# Shaping a nanobody against an anti-anti-sigma factor

The target is an anti-anti-sigma factor from Cytophagia, possibly one domain of it: MKFSIEKESLYTVFKLEEEKLDSTLSPELKSELVALQAQGVNNLILNLSATKYADSSGLSALLVGNRAYTENGGAFILSEVTAFVDKLLTISQLNNVLTVLATDEAAKDLILANSPEEEEE

The starting nanobody, numbered sequentially along its chain: ELQLVESGGGLVQAGGSLTVSCAASGDTFRIRIMGWSRQAPGKERELVAEITSKGIIFYADTVKGRFTISRDNAKNTLYLQMNSLKPEDTAMYYCAAIRSRRRLFLRHWGQGTQVTVSG

All structures and outcomes here come from computation, and none has been measured experimentally.

## CDR1 and CDR2

Step 1, R30H+I33F, makes predicted binding much weaker. In the binder's CDR1, R30 lies against E118 of the target's acidic tail, and I33 against target L101. Histidine gives up reach and most of the positive charge, while phenylalanine may crowd the leucine. The variant cannot be placed reliably on the target, so both explanations are inferences. The starting sequence remains the working design.

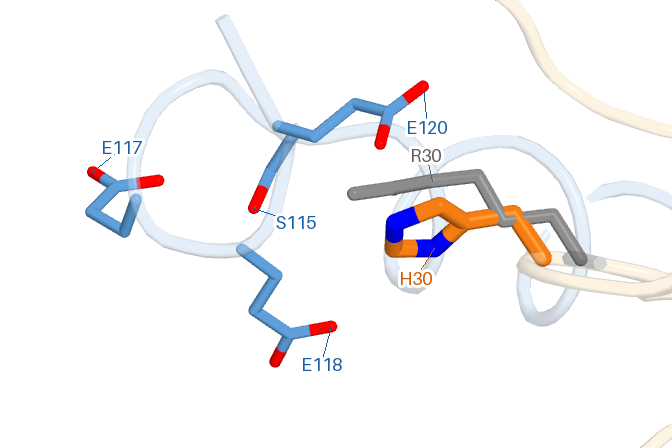
Binder mutation R30H, with the old side chain gray, the new one orange, and target S115, E117, E118 and E120 blue. The close-ups each come from a single predicted structure, whose polar contacts are dashed; the text goes by what most predictions agree on, which may be fewer bonds.

Step 2, R30H+F58V, is predicted to be very damaging. Besides replacing the arginine beside target E118, it removes a CDR2 ring that rests on target A102 and T103. Valine may be too short to cover that loop, but no dependable model shows its contacts.

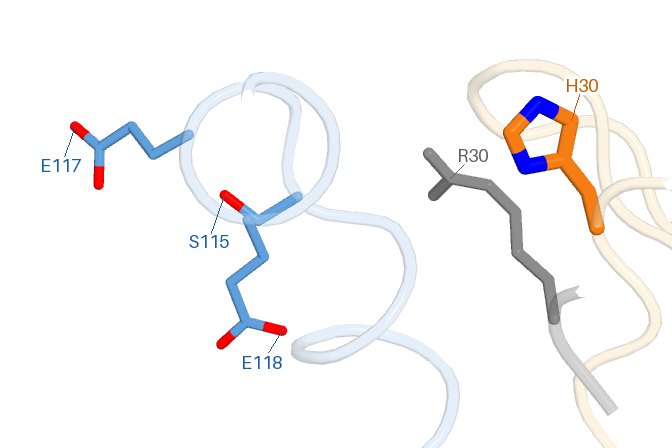
R30H with target S115, E117 and E118.

## The target's acidic tail and exposed backbone

Step 3, S100E+R102A, is expected to give a weaker binder. In CDR3, S100 hydrogen-bonds to target N114, and R102 lies against target E119 and E121. Adding a negative charge and removing a positive one plausibly suits this acidic region poorly, although the variant's placement is uncertain.

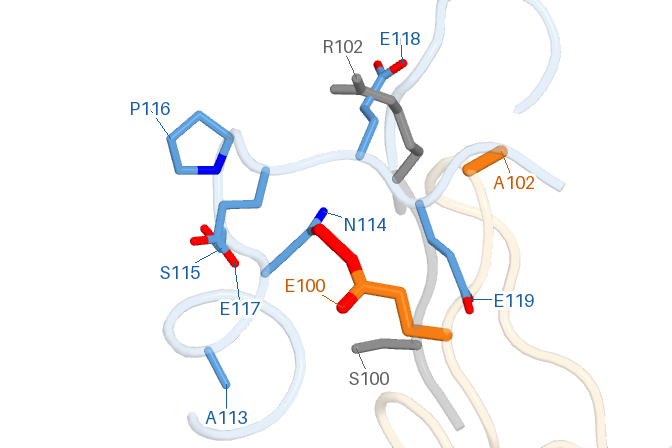
S100E+R102A with target residues A113 through E119.

Predicted binding is much weaker after step 4, F29Y+E50A. Binder F29, in CDR1, has no lasting target contact, whereas E50, in CDR2, hydrogen-bonds to the backbone of target A102. An alanine side chain cannot make that bond. This suggests a cause, but the mutations are not separated and the new interface is unresolved.

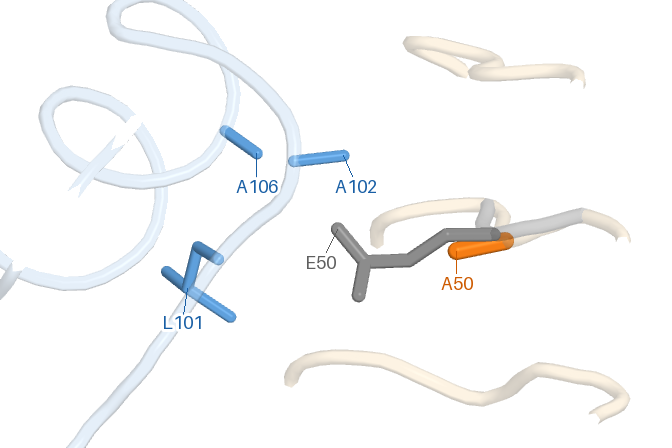
E50A, overlaid on the earlier design's pose, with target L101, A102 and A106.

Step 5, T52N+R102K, is predicted to be highly damaging. Binder T52, in CDR2, fits against A106 and D109 on a target helix and hydrogen-bonds to D109. Asparagine stays polar but changes shape, while lysine keeps the charge beside the target's tail. Geometry may therefore matter as well as chemical class, though no trustworthy complex is available to check.

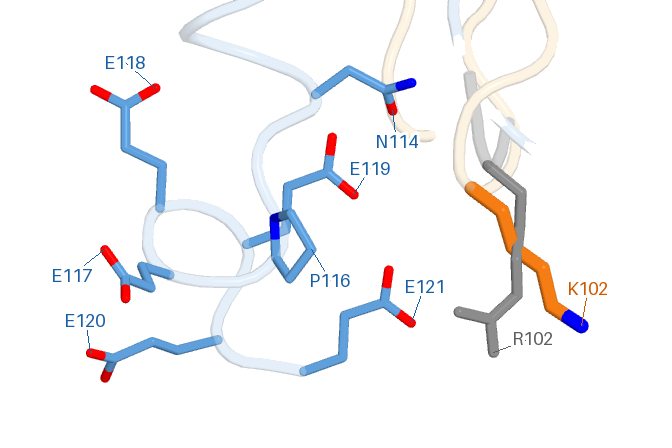
R102K with target N114 and P116 through E121.

With R30Q+F58L, step 6 is expected to yield a much weaker binder. Glutamine removes the positive charge near target E118, and leucine offers no flat ring to target A102 and T103. Either loss could matter, and where the new side chains settle is unclear.

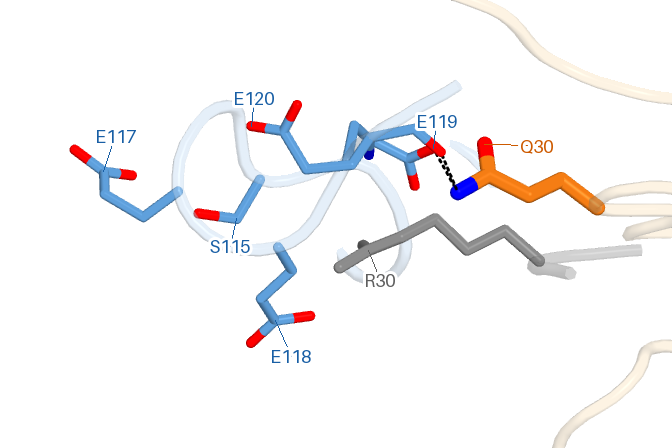
R30Q with target S115 and E117 through E120.

Step 7, R102I+R107Y, weakens predicted binding. Of these CDR3 arginines, R102 meets the target's glutamate tail and R107 hydrogen-bonds to the backbone of target V100. Isoleucine cannot complement the acids, and tyrosine donates a hydrogen bond with different geometry. Without a reliable model of the variant, these remain possible causes.

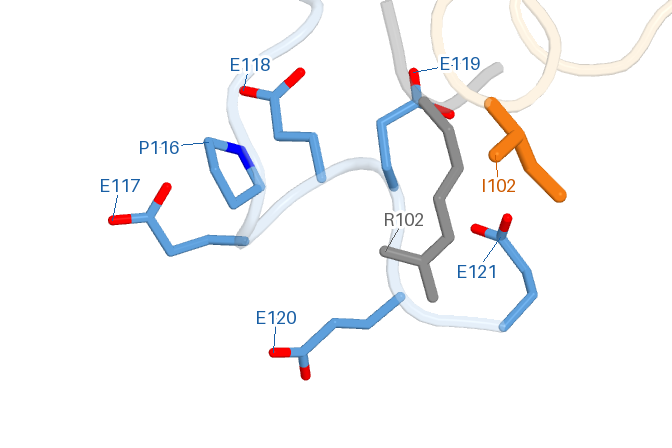
R102I with target residues P116 through E121.

## Around target L101, D109 and L110

R32Y+F105L, in step 8, is predicted to be damaging. R32 in CDR1 touches target L110 and A113 and hydrogen-bonds to the A113 backbone. F105 in CDR3 covers target A75, T99, L110 and N114. Tyrosine may miss the backbone bond and leucine may underfill the patch, but neither can be positioned with confidence.

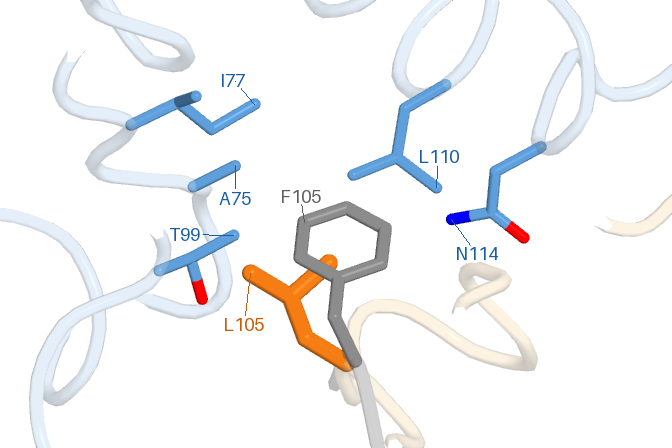
F105L with target A75, I77, T99, L110 and N114.

Step 9, R32I+E50W, leaves predicted binding much weaker. It replaces the binder side chains that bond to the target backbone at A113 and A102. Isoleucine has no polar group, and tryptophan is bulky and cannot accept a hydrogen bond as glutamate does. Loss of these anchors is plausible, though the resulting arrangement is unknown.

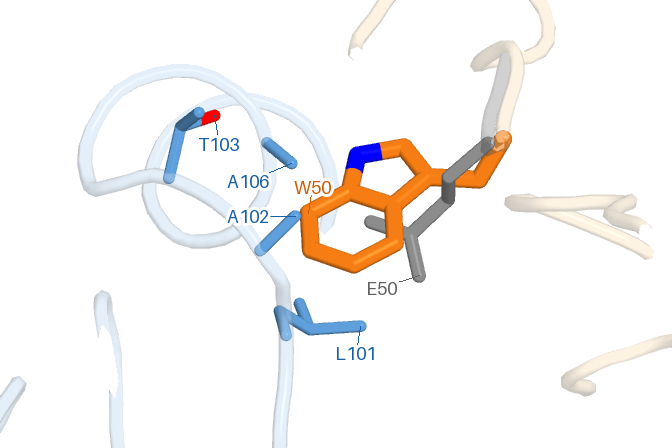
E50W, overlaid on the earlier design's pose, with target L101, A102, T103 and A106.

Step 10, I33V+K54R, makes predicted binding stronger. Binder V33 keeps isoleucine's contact with target L101, and R54 in CDR2 keeps lysine's packing and salt bridge with target D109. Arginine's broad charged group may pair better with the carboxylate, but the unchanged partners do not explain the gain or show which mutation supplies it. Both enter the working design.

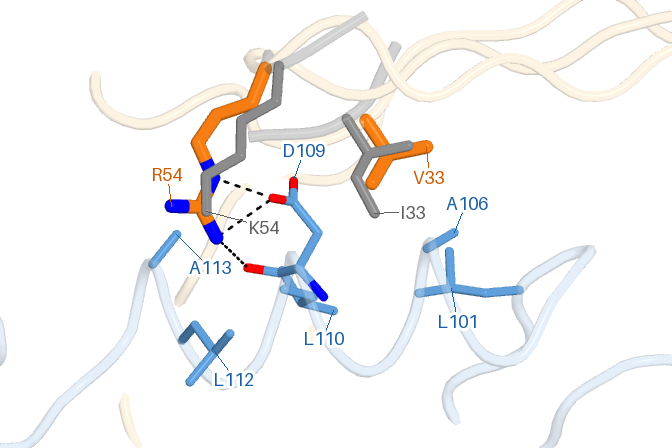
I33V+K54R with target L101, A106, D109, L110, L112 and A113.

A weaker binder is expected from step 11, F29I+R54F. Binder position 29 makes no persistent contact with either side chain. Binder F54 still lies against target D109 and also reaches A113, but the salt bridge disappears. Nonpolar contact seems a poor exchange for charge pairing here, although F29I could also affect the shape of CDR1.

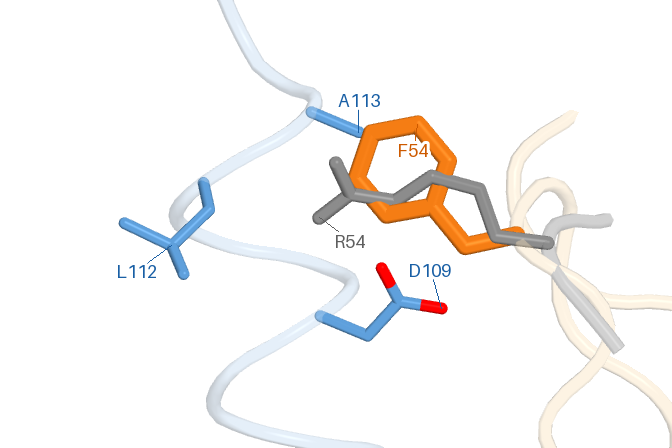
R54F with target D109, L112 and A113.

## CDR2 and CDR3

Step 12, F58T+L106Y, is predicted to be damaging. Binder T58 touches target A102 and T103, just as phenylalanine does, and CDR3 position 106 has no stable partner before or after. The contacts alone do not account for the result. Perhaps the small, polar threonine buries less of the same loop.

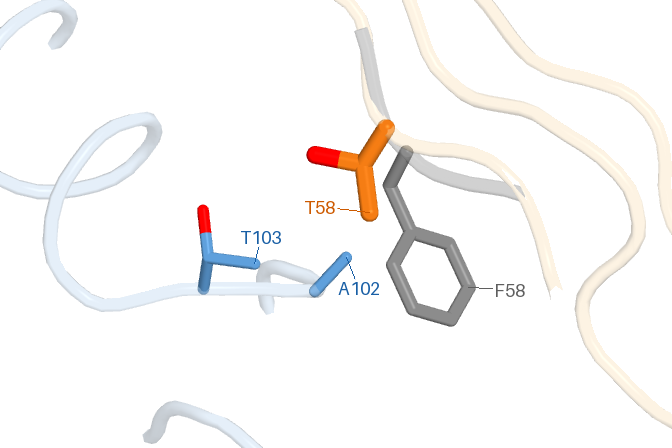
F58T with target A102 and T103.

Predicted binding is weaker with I56N+R102W in step 13. Binder I56, in CDR2, rests against target E105 and D109, and asparagine trades that packing for a hydrogen bond to D109. Meanwhile binder R102's contact with target E119 gives way to a tryptophan that only grazes E117. The new bond apparently fails to offset the lost packing or charge.

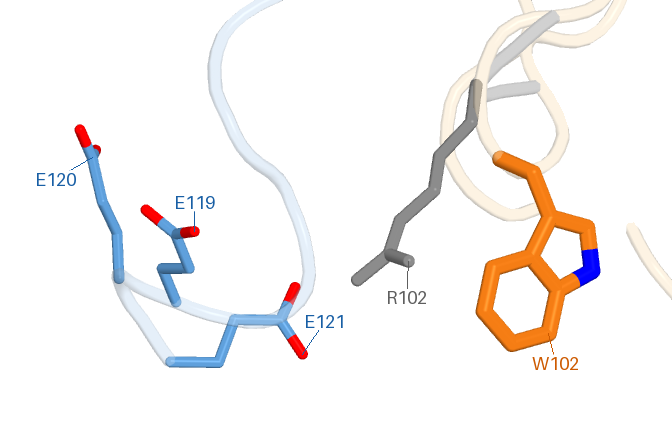
R102W with target E119, E120 and E121.

Step 14, F58M+L104V, is expected to produce a much weaker binder. Methionine keeps the contact with target A102 but loses T103, while CDR3 position 104 stays without a regular partner. Valine, leucine, threonine and methionine at binder position 58 all accompany weaker predicted binding. That suggests the flat ring suits this loop, although each replacement comes with a second mutation.

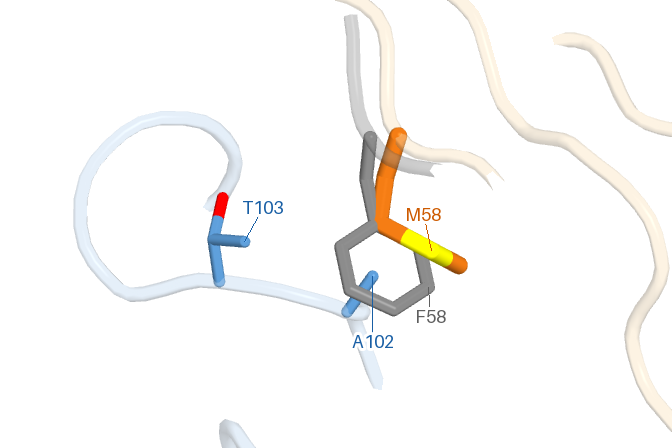
F58M with target A102 and T103.

Step 15, I56T+R103Y, is predicted to be highly advantageous. Binder T56 retains packing against target E105 and now hydrogen-bonds to D109. Branched like isoleucine but carrying a hydroxyl, threonine combines roles that asparagine does not.

In CDR3, R103 only brushes target G74 before this step. Y103 settles against target N43, G74, A75, I111 and N114 and hydrogen-bonds to the I111 backbone, so a ring with a polar tip appears to suit this mixed surface. Elsewhere, binder R32 gains a hydrogen bond to target N114, and binder F105 exchanges target N114 for the hydrophobic I77. The mutations' shares cannot be separated, and both join the working design.

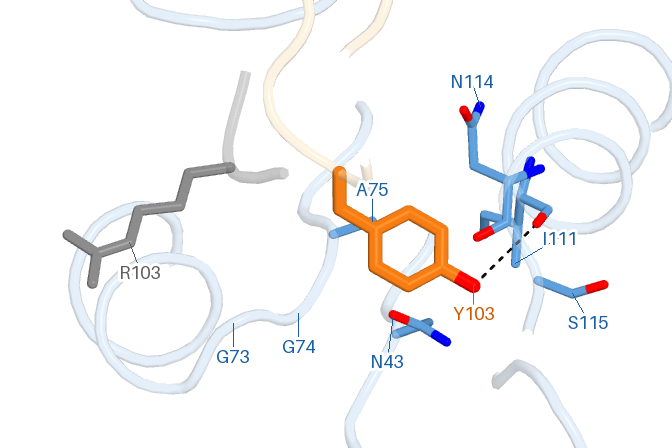
R103Y, with the earlier binder overlaid on the variant's pose, among target N43, G74, A75, I111 and N114.

## The surface between target G74 and N114

Step 16, R102H+Y103L, gives weaker predicted binding. Binder R102 now only skims target N114, and histidine finds no consistent partner. Binder L103 touches just target G73, giving up tyrosine's broad packing and its bond to the target I111 backbone. That larger structural change is the likelier cause.

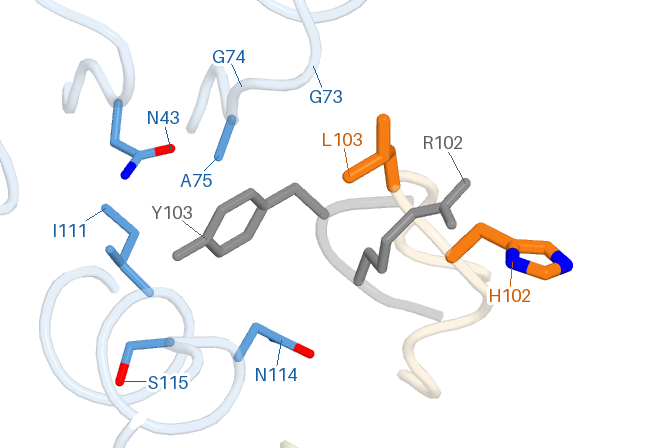
R102H+Y103L with target N43, G73, G74, A75, I111 and N114.

In step 17, R102G+Y103L is predicted to be damaging. The backbone of binder G102 hydrogen-bonds to target N114, but leucine again reaches only target G73. Binder F105 also leaves target I77 and returns to N114. The added backbone bond does not seem to compensate.

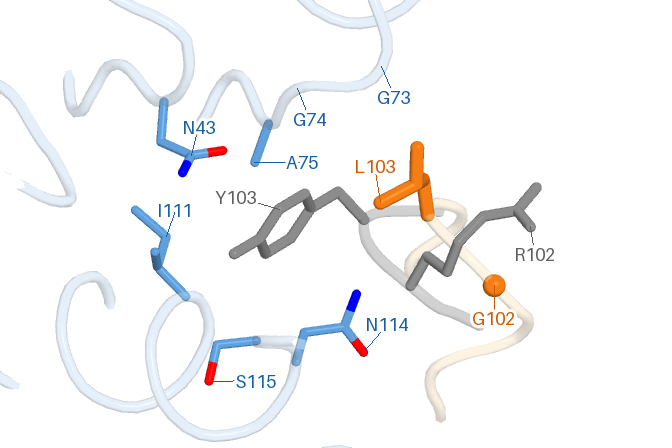
R102G+Y103L with target N43, G73, G74, A75, I111 and N114.

Step 18, G55D+Y103L, is expected to give a weaker binder. Neither glycine nor aspartate at CDR2 position 55 holds a target contact. Leucine is once more confined to target G73, and binder F105 loses target I77. Y103L accompanies weaker predicted binding with each partner mutation, which points to the tyrosine's importance without isolating it.

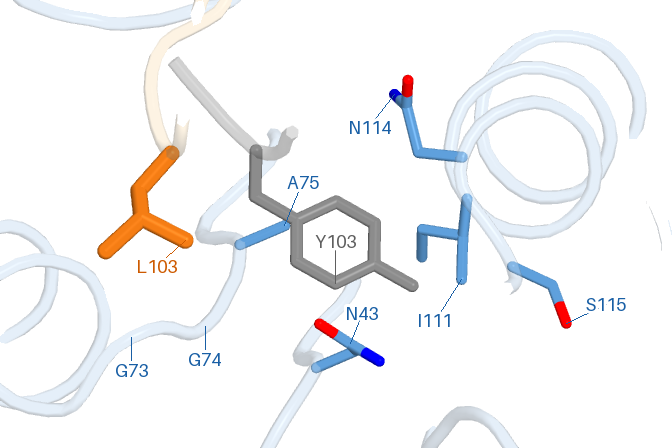
Y103L with target N43, G73, G74, A75, I111 and N114.

## The whole interface

The best design is the working design from step 15. It carries I33V+K54R+I56T+R103Y, and its predicted binding is much stronger than that of the start, with a confidently modelled interface.

Its sequence is: ELQLVESGGGLVQAGGSLTVSCAASGDTFRIRVMGWSRQAPGKERELVAEITSRGTIFYADTVKGRFTISRDNAKNTLYLQMNSLKPEDTAMYYCAAIRSRRYLFLRHWGQGTQVTVSG

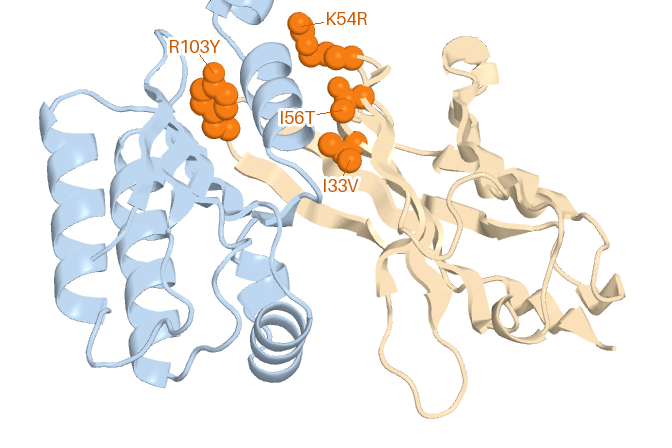
The final complex, with the target pale blue, the binder pale orange, and side chains that differ from the start as orange spheres.

The predictions favor a CDR2 that surrounds target D109 with hydrogen-bond donors: small hydroxyl side chains at binder positions 52 and 56, and a salt-bridging arginine at 54. They also favor aromatic rings on the binder, with F58 over target A102 and T103, F105 against target A75, I77, T99 and L110, and Y103 reaching the target I111 backbone. A compact aliphatic residue at binder position 33 suits target L101.

Polar anchors complete the modelled interface. Binder R32, E50 and R107 bond to the target backbone at A113, A102 and V100, respectively. Binder R32 and S100 bond to target N114, and framework E44 forms a salt bridge with target K87.

Because the mutations come in pairs, advice on any single position is an inference. With that limit, the predictions argue against replacing the interface rings with nonaromatic side chains, removing the backbone anchors, adding bulk at binder position 33, or giving up the positive charge beside target D109.